# Side-chain requirements for a minibinder against a DUF4253 protein

The binder covers a surface of β-strands and adjoining loops on a DUF4253 domain-containing protein from Gammaproteobacteria. Cysteine, proline, isoleucine and aromatic side chains form a largely nonpolar patch, bordered by loops bearing aspartate and glutamate.

Target sequence: MGLDISFVACPRDDITEAGAFRKVNALLQWVNNNVMAVANCAYIPISKEDLEKLQGTLNQLTTDNCQELFPTQEGFFYGSTEYDEHYWEDVADVKAWVDETLAHFEFEENILFFSAWW

Starting minibinder, 91 residues: ETLAEFIRRKAAGFVPEEDLEPFMAIVMEFLERIAGATSPQAFAAAFREAIDRGLELLFKDVEDPEERRRIRRQFLRFLLEVMQFARRQQQ

The two are predicted to dock like this:
């Protein structure tokens, strides 16, 4: 049990997983604050511009500003809210995925969706 | 501006007048189905249906593959804009 985050691409015959993260609660909070309020199991369209904004946020993160720019979010199943080595591993993972996606995802041929399950 | 007025205004730019009402029906059904989807399979089915039905309508007098590709891209941009507008209506 826990927070599962999926990025999916449509309109394939089946939902194509474009990215997946577990218990990265700061990412859930970022989408909630910067894209739209996230309901459990809802699919949120993510534009190229949304990802560019996320990329910009992640690129400027430091230990001094992370609690302002990319804060963790409390929830029973969301995972740790500590700004520790796991937080920074998650930041690096999301950044790598965002960089790859902005470089290669065909936004003109597909719509990217965010989905969170908790 | 209402969601229906927004959809009609955006669609009028690329959907022939004679097809606008059936096109509107396809889009409105899509929005209802994704709002009610409780599983990944239901969401995927709703999206697939909207694309298949919408493109069948938009392609009926279009045979050129490059023109079909352009129309598909335009339809996807349209769907994204509609979903974004619908979100704003809920705020």
């Amino acid at each position: 049990m826990g927070l599962d985050i999926s990025f999916v691409a449509c309109p394939r015959d089946d939902i194509t997983e474009a990215g997946a993260f577990r218990k990265v609660n700061a990412l859930l909070q970022w989408v909630n604050n910067n894209v739209m309020a996230v309901a459990n199991c809802a699919y949120i369209p993510i534009s190229k511009e949304d990802l560019e904004k996320l990329q910009g946020t992640l690129n400027q993160l430091t230990t001094d500003n992370c609690q302002e720019l990319f804060p963790t979010q409390e929830g029973f199943f969301y995972g740790s809210t500590e700004y520790d080595e796991h937080y920074w591993e998650d930041v690096a993972d999301v950044k790598a995925w965002v960089d790859e996606t902005l470089a290669h995802f065909e936004f003109e041929e597909n719509i990217l969706f965010f989905s969170a399950w908790w | 501006e209402t969601l229906a007025e927004f959809i009609r205004r955006k669609a009028a730019g690329f959907v022939p007048e004679e097809d606008l009402e059936p096109f509107m029906a396809i889009v409105m059904e899509f929005l209802e189905r994704i709002a009610g989807a409780t599983s990944p399979q239901a969401f995927a089915a709703a999206f697939r249906e909207a694309i298949d039905r919408g493109l069948e309508l938009l392609f009926k007098d279009v045979e050129d593959p490059e023109e079909r590709r352009r129309i598909r891209r335009q339809f996807l941009r349209f769907l994204l804009e509609v979903m974004q507008f619908a979100r704003r209506q809920q705020q």

All structures and outcomes described here are computational predictions, and none has been tested experimentally.

The starting binder uses its third and fourth helices. On helix 3, Phe43 and Phe47 both meet target Cys10 and Phe113. On helix 4, Leu76, Leu80 and Met83 gather around target Ile111, while Arg72 and Arg73 form salt bridges with the loop carrying target Glu108 and Glu109. Each mutant is made from, and compared with, the reference, meaning the best design so far. Mutations always refer to the binder.

1. Phe47Leu+Arg73His weakens predicted binding. In the reference, Phe47 rests against target Cys10, Pro11, Ile111 and Phe113, and Arg73 pairs with target Glu108 and Glu109. The mutant cannot be placed reliably, so its contacts are unknown. Leucine offers less surface and histidine is shorter and mostly uncharged, so either mutation could be responsible.

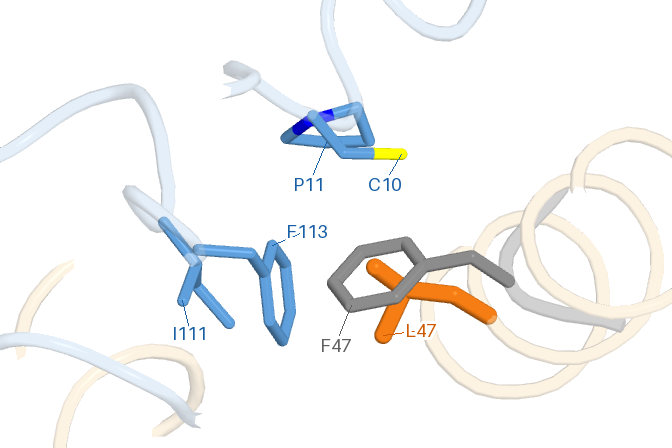
Phe47Leu, with the old side chain in gray, the new one in orange, and target Cys10, Pro11, Ile111 and Phe113 in blue. Each close-up shows one of several predicted models, with close polar atoms joined by dashes; some don't hold up in repeat predictions, and the text doesn't count them.

2. Arg48Gln+Arg73Trp is a far poorer predicted binder, with no dependable binding mode. It removes one arginine that hydrogen-bonds to the backbone of target Asp13 and another that pairs with the target's glutamates. Losing positive charge beside these acidic loops is a plausible cause, as is the bulk of tryptophan.

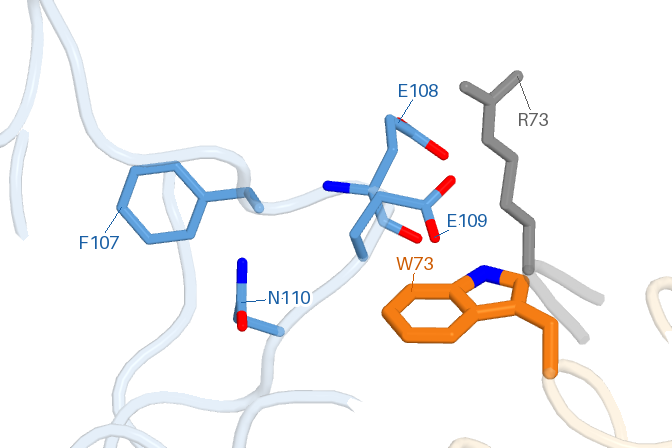
Arg73Trp beside target Phe107, Glu108, Glu109 and Asn110.

3. With Phe43Trp+Arg73Asn, predicted affinity falls sharply and the binder's position becomes uncertain. Binder Phe43 ordinarily sits among target Cys10, Tyr43 and Phe113, where a larger ring may not fit. Asparagine also cannot replace the salt bridges of Arg73, so the two effects are confounded.

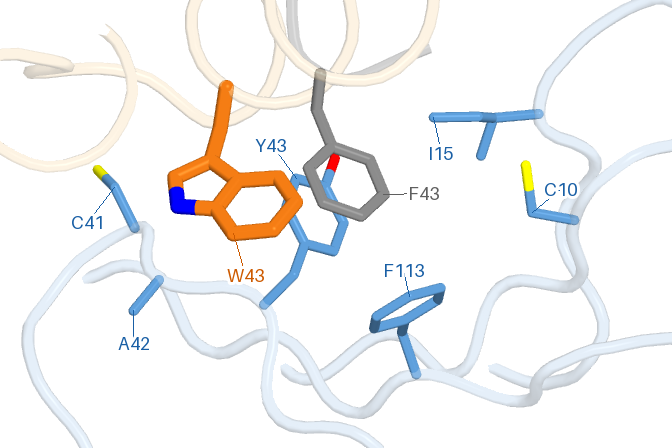
Phe43Trp with target residues including Cys10, Tyr43 and Phe113.

4. Pro40Met+Arg48Ile is inferior by the score. On helix 3, Pro40 only grazes the target, whereas Met40 lies against target Val8 and Ile15 and makes a backbone hydrogen bond to target Tyr43. However, Ile48 gives up the hydrogen bond to target Asp13, and binder Leu76 leaves target Ile111. These losses appear to outweigh the added packing.

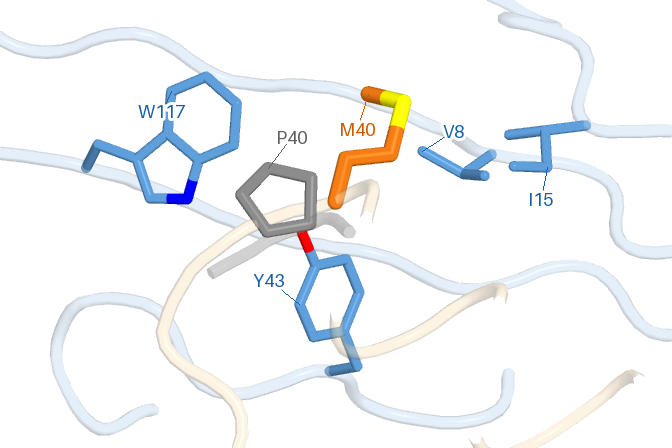
Pro40Met among target Val8, Ile15, Tyr43 and Trp117.

5. Phe47Tyr+Leu76Gln is much less likely to bind, by the model, which finds no convincing complex. Both original side chains touch target Ile111, and both replacements introduce polar groups. Burying a hydroxyl or amide without a hydrogen-bond partner is costly, which may explain the result.

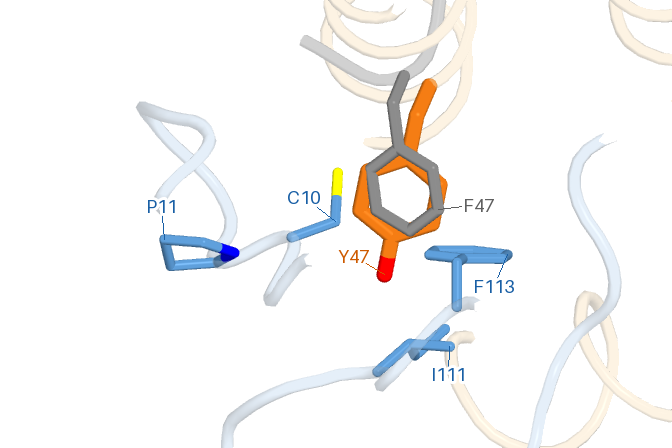
Phe47Tyr with target Cys10, Pro11, Ile111 and Phe113.

6. Leu80Met+Arg87Met strengthens predicted binding and becomes the reference. Met80 retains leucine's contacts with target Pro45 and Ile111 and adds target Ser47. Further along helix 4, Met87 keeps arginine's contact with target Met36 and also reaches target Ile44. Binder Gln84 now meets target Pro45, although binder Met83 loses target Ile111. Flexible, nonpolar methionine may follow this surface more closely, but neither mutation can be credited alone.

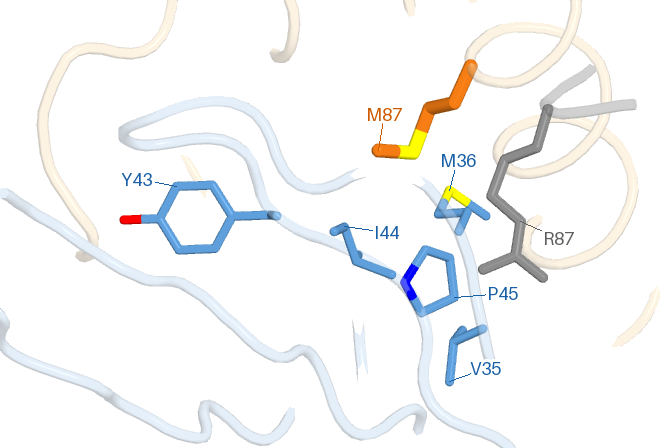
Arg87Met near target Val35, Met36, Tyr43, Ile44 and Pro45.

7. For Arg48Tyr+Leu76Met, predicted affinity falls. Arg48 only brushes the target in the reference, while Tyr48 hydrogen-bonds to the backbones of target Cys10 and Glu109 and lies against target Pro11, Arg12 and Ile111. Met76 exchanges target Glu109 and Ile111 for Glu108. Binder Pro40 and Ala44 gain contacts, but both interface phenylalanines of helix 3 lose target Cys10, and Arg72 loses its hydrogen bond to the target Glu109 backbone. The new interactions seem to displace more valuable ones.

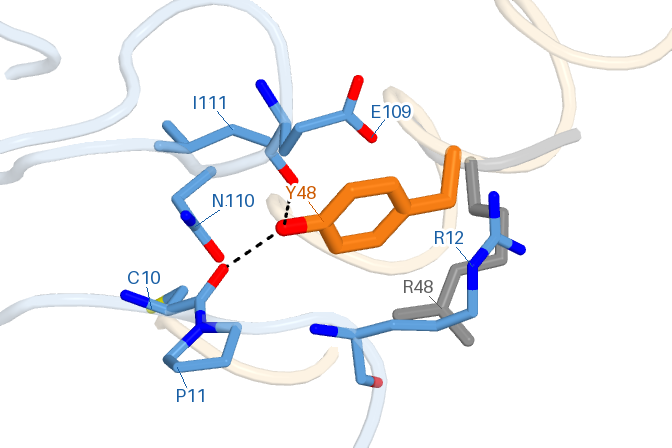
Arg48Tyr with target Cys10, Pro11, Arg12, Glu109 and Ile111, the old binder superimposed on the new pose.

8. Arg77Lys+Arg88Met leaves predicted binding essentially unchanged and is not carried forward. Of these helix 4 residues, Arg77 has no persistent contact and Arg88 merely skims target Val35 and Met36. Neither replacement engages the target steadily, which suggests peripheral positions. Binder Met80 and Met83 lose target Ser47 and Pro45, respectively, at no evident cost.

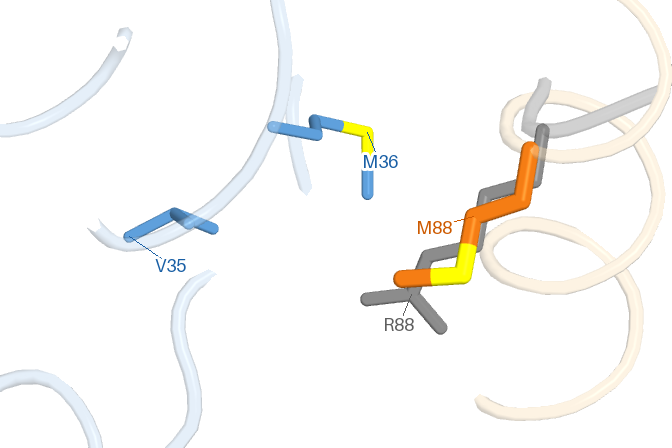
Arg88Met beside target Val35 and Met36.

9. Phe43Leu+Met83Arg is greatly inferior by the score, and its placement is unreliable. In the reference both residues touch target Phe113, and Met83 also meets target Pro45. Leucine may underfill the space left by the aromatic ring, while arginine would bring a charge against nonpolar side chains.

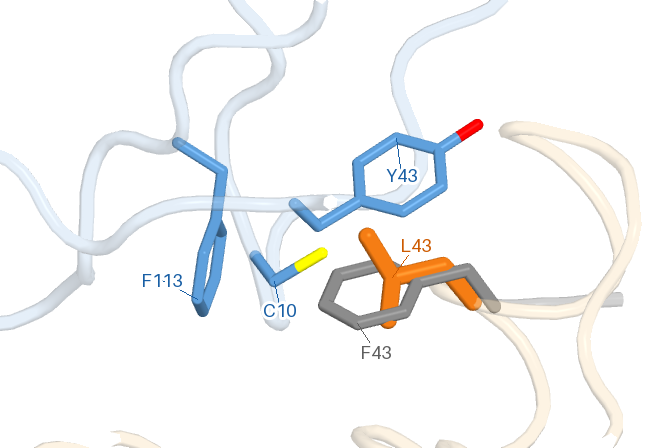
Phe43Leu overlaid on the reference pose, with target Cys10, Tyr43 and Phe113.

10. Phe43Gln+Ile51Glu gives much weaker predicted binding, with no well-defined complex. Ile51, on helix 3, has no stable target contact in the reference, so suspicion falls on the loss of Phe43's packing against target Cys10, Tyr43 and Phe113. An added negative charge near an acidic target surface could also contribute.

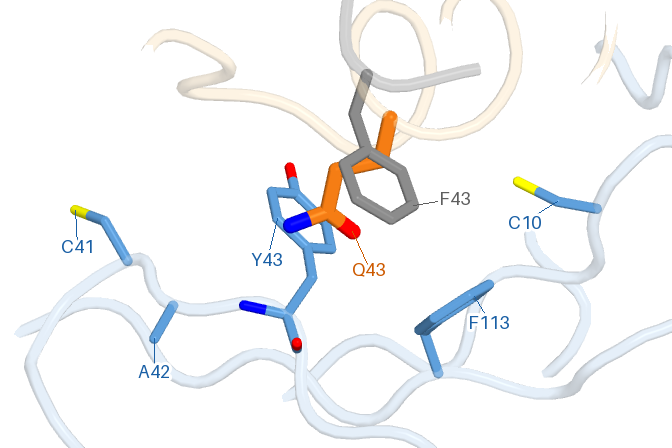
Phe43Gln overlaid on the reference pose, with target Cys10, Cys41, Ala42, Tyr43 and Phe113.

11. With Phe43Glu+Met80Gln, the design is far less likely to bind, by the model, and no trustworthy arrangement emerges. A carboxylate replaces the ring beside target Phe113, and an amide replaces the thioether beside target Pro45 and Ile111. Both groups are probably too costly to strip of water here.

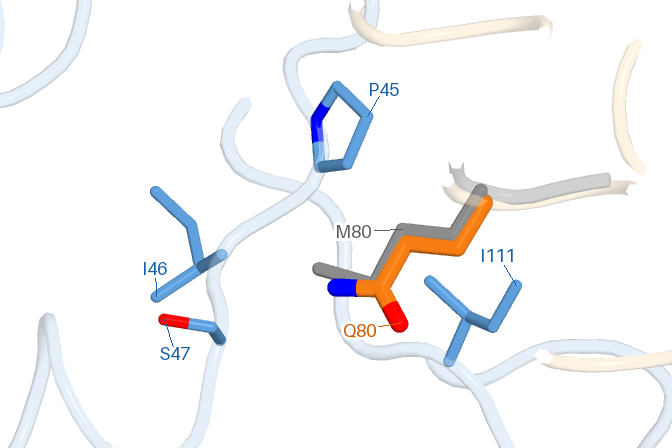
Met80Gln overlaid on the reference pose, with target Pro45, Ile46, Ser47 and Ile111.

12. Leu76Gln+Arg88Pro lowers predicted affinity steeply, leaving the new contacts unresolved. Leu76 normally lies against target Glu109 and Ile111, and glutamine here again accompanies a large loss, as in mutant 5. Proline, which lacks a backbone amide hydrogen, may separately disturb the end of helix 4.

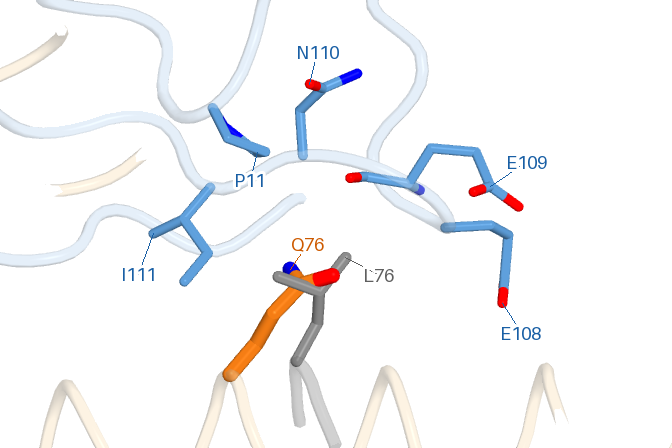
Leu76Gln with target Pro11, Glu108, Glu109, Asn110 and Ile111.

13. Arg48Ala+Arg88Pro is a much poorer predicted binder. Both positions make only glancing contacts before and after, so their own interactions explain little. Elsewhere, binder Pro40 gains target Trp117, but binder Gln84 and Gln91 lose target Pro45 and Ala37, respectively. These losses flank position 88, where methionine is tolerated, and are consistent with proline distorting the helix.

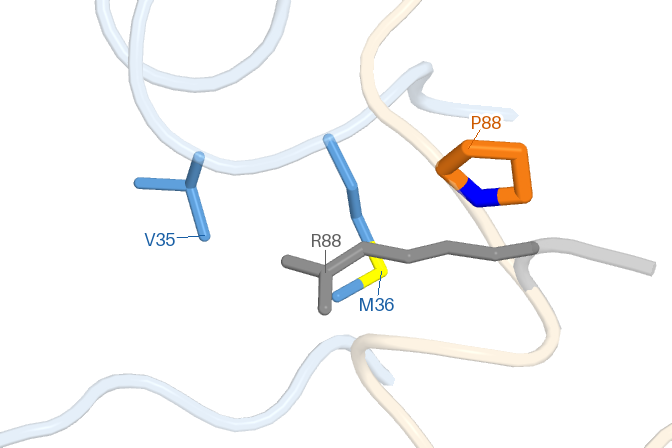
Arg88Pro beside target Val35 and Met36.

14. Ile51Thr+Met80Leu is about level by the score, and the reference stands. Thr51 picks up target Pro11, and Leu80 touches the same target residues as methionine. Binder Arg48 and Gln84 gain hydrogen bonds, while Leu76 loses target Ile111. Leucine thus seems adequate at position 80, hinting that Arg87Met matters more in mutant 6, although Thr51 could mask a difference.

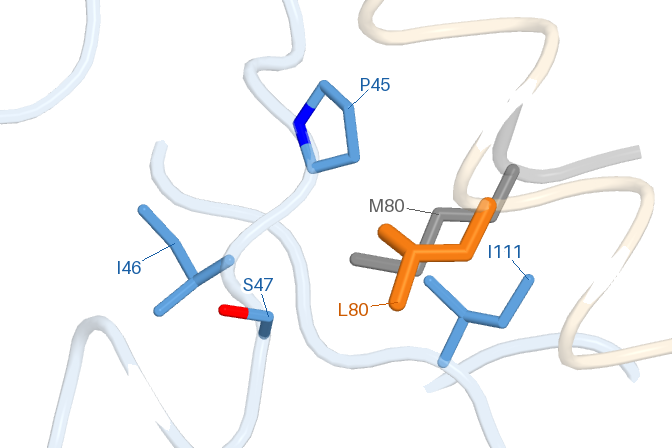
Met80Leu with target Pro45, Ile46, Ser47 and Ile111.

15. With Met83Gln+Met87Gln, predicted affinity rises sharply, and this mutant becomes the reference. Gln83 largely withdraws from the packing that methionine makes with target Pro45 and Phe113. Gln87 leaves target Met36 and Ile44 for target Ala42 and Tyr43, hydrogen-bonding to the latter's backbone. The whole binder shifts: Pro40 reaches target Val8, Leu76 trades target Glu109 for Pro11 and Asn110, and Phe47 and Arg73 stop packing against target Ile111 and Glu108, respectively. An amide that satisfies a backbone group may stabilize this new seating, although the two mutations are not separated.

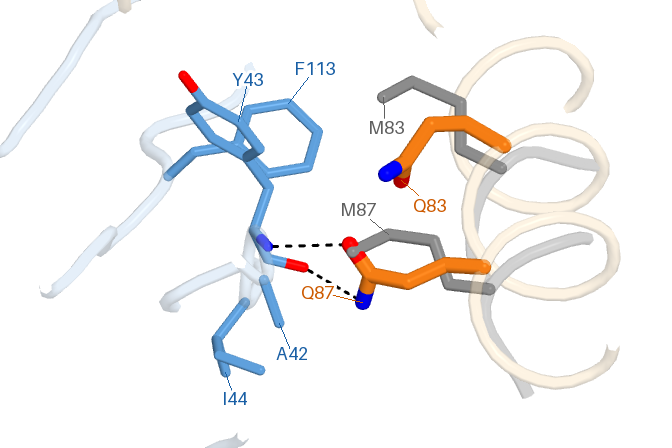
Met83Gln+Met87Gln with target Ala42, Tyr43, Ile44 and Phe113, the old binder superimposed on the new pose.

16. Phe47Arg+Leu76Ile makes predicted binding far weaker, and the binder has no assured position. Arginine would put a charge where Phe47 covers target Cys10, Pro11 and Phe113. Isoleucine is the milder change, but its β-branched shape may not reproduce leucine's fit against target Pro11, Asn110 and Ile111.

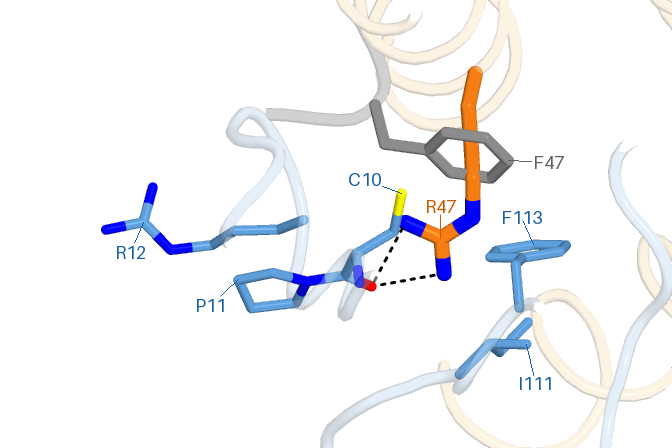
Phe47Arg with target Cys10, Pro11, Arg12, Ile111 and Phe113.

17. Phe43Leu+Leu76Trp is far inferior by the score and yields no credible complex. Both side chains remain hydrophobic, which points to size and shape. Leucine may leave a gap beside target Cys10, Tyr43 and Phe113, while tryptophan may crowd target Pro11, Asn110 and Ile111.

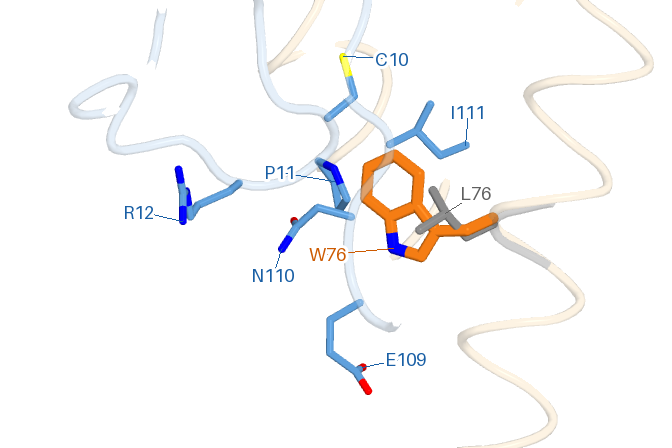
Leu76Trp overlaid on the reference pose, with target residues including Pro11, Asn110 and Ile111.

The best design overall is mutant 15, which differs from the start by Leu80Met+Met83Gln+Arg87Gln. It is a far better predicted binder than the starting design, and its interface is modelled with confidence.

Final sequence: ETLAEFIRRKAAGFVPEEDLEPFMAIVMEFLERIAGATSPQAFAAAFREAIDRGLELLFKDVEDPEERRRIRRQFLRFLMEVQQFAQRQQQ

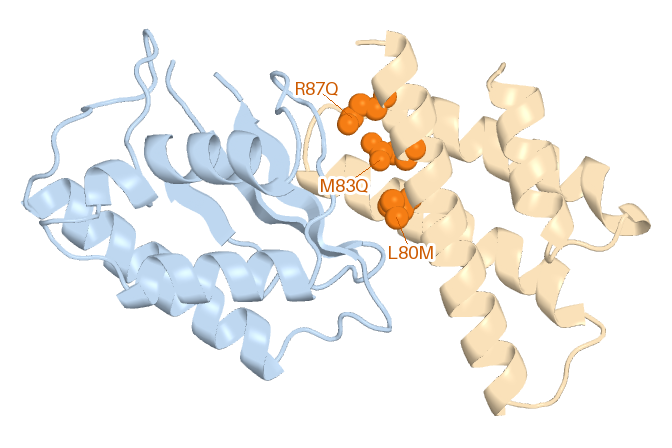
The final complex, with the target in pale blue, the binder in pale orange and side chains that differ from the start as orange spheres.

Against this target, the predictions favor a closely fitted nonpolar core with polar partners at its edges, although paired mutations make each single-position preference an inference. The core consists of binder Phe43 and Phe47 over target Cys10 and Phe113, Leu76 against target Pro11 and Ile111, and methionine or probably leucine at position 80 against target Pro45 and Ile111. Along the acidic edge, arginines are favored at position 48, for target Asp13, and at 72 and 73, for the target's Glu108 and Glu109 loop, though Arg72 is supported by contacts alone. At the other edge, the model prefers glutamines at 83 and 87 together, with binder Gln84 and Gln87 hydrogen-bonding to the backbone of target Tyr43. The predictions disfavor polar, charged or resized side chains at 43, 47 and 76, removal of Arg48 or Arg73, proline in helix 4, and new contacts gained at the expense of the core.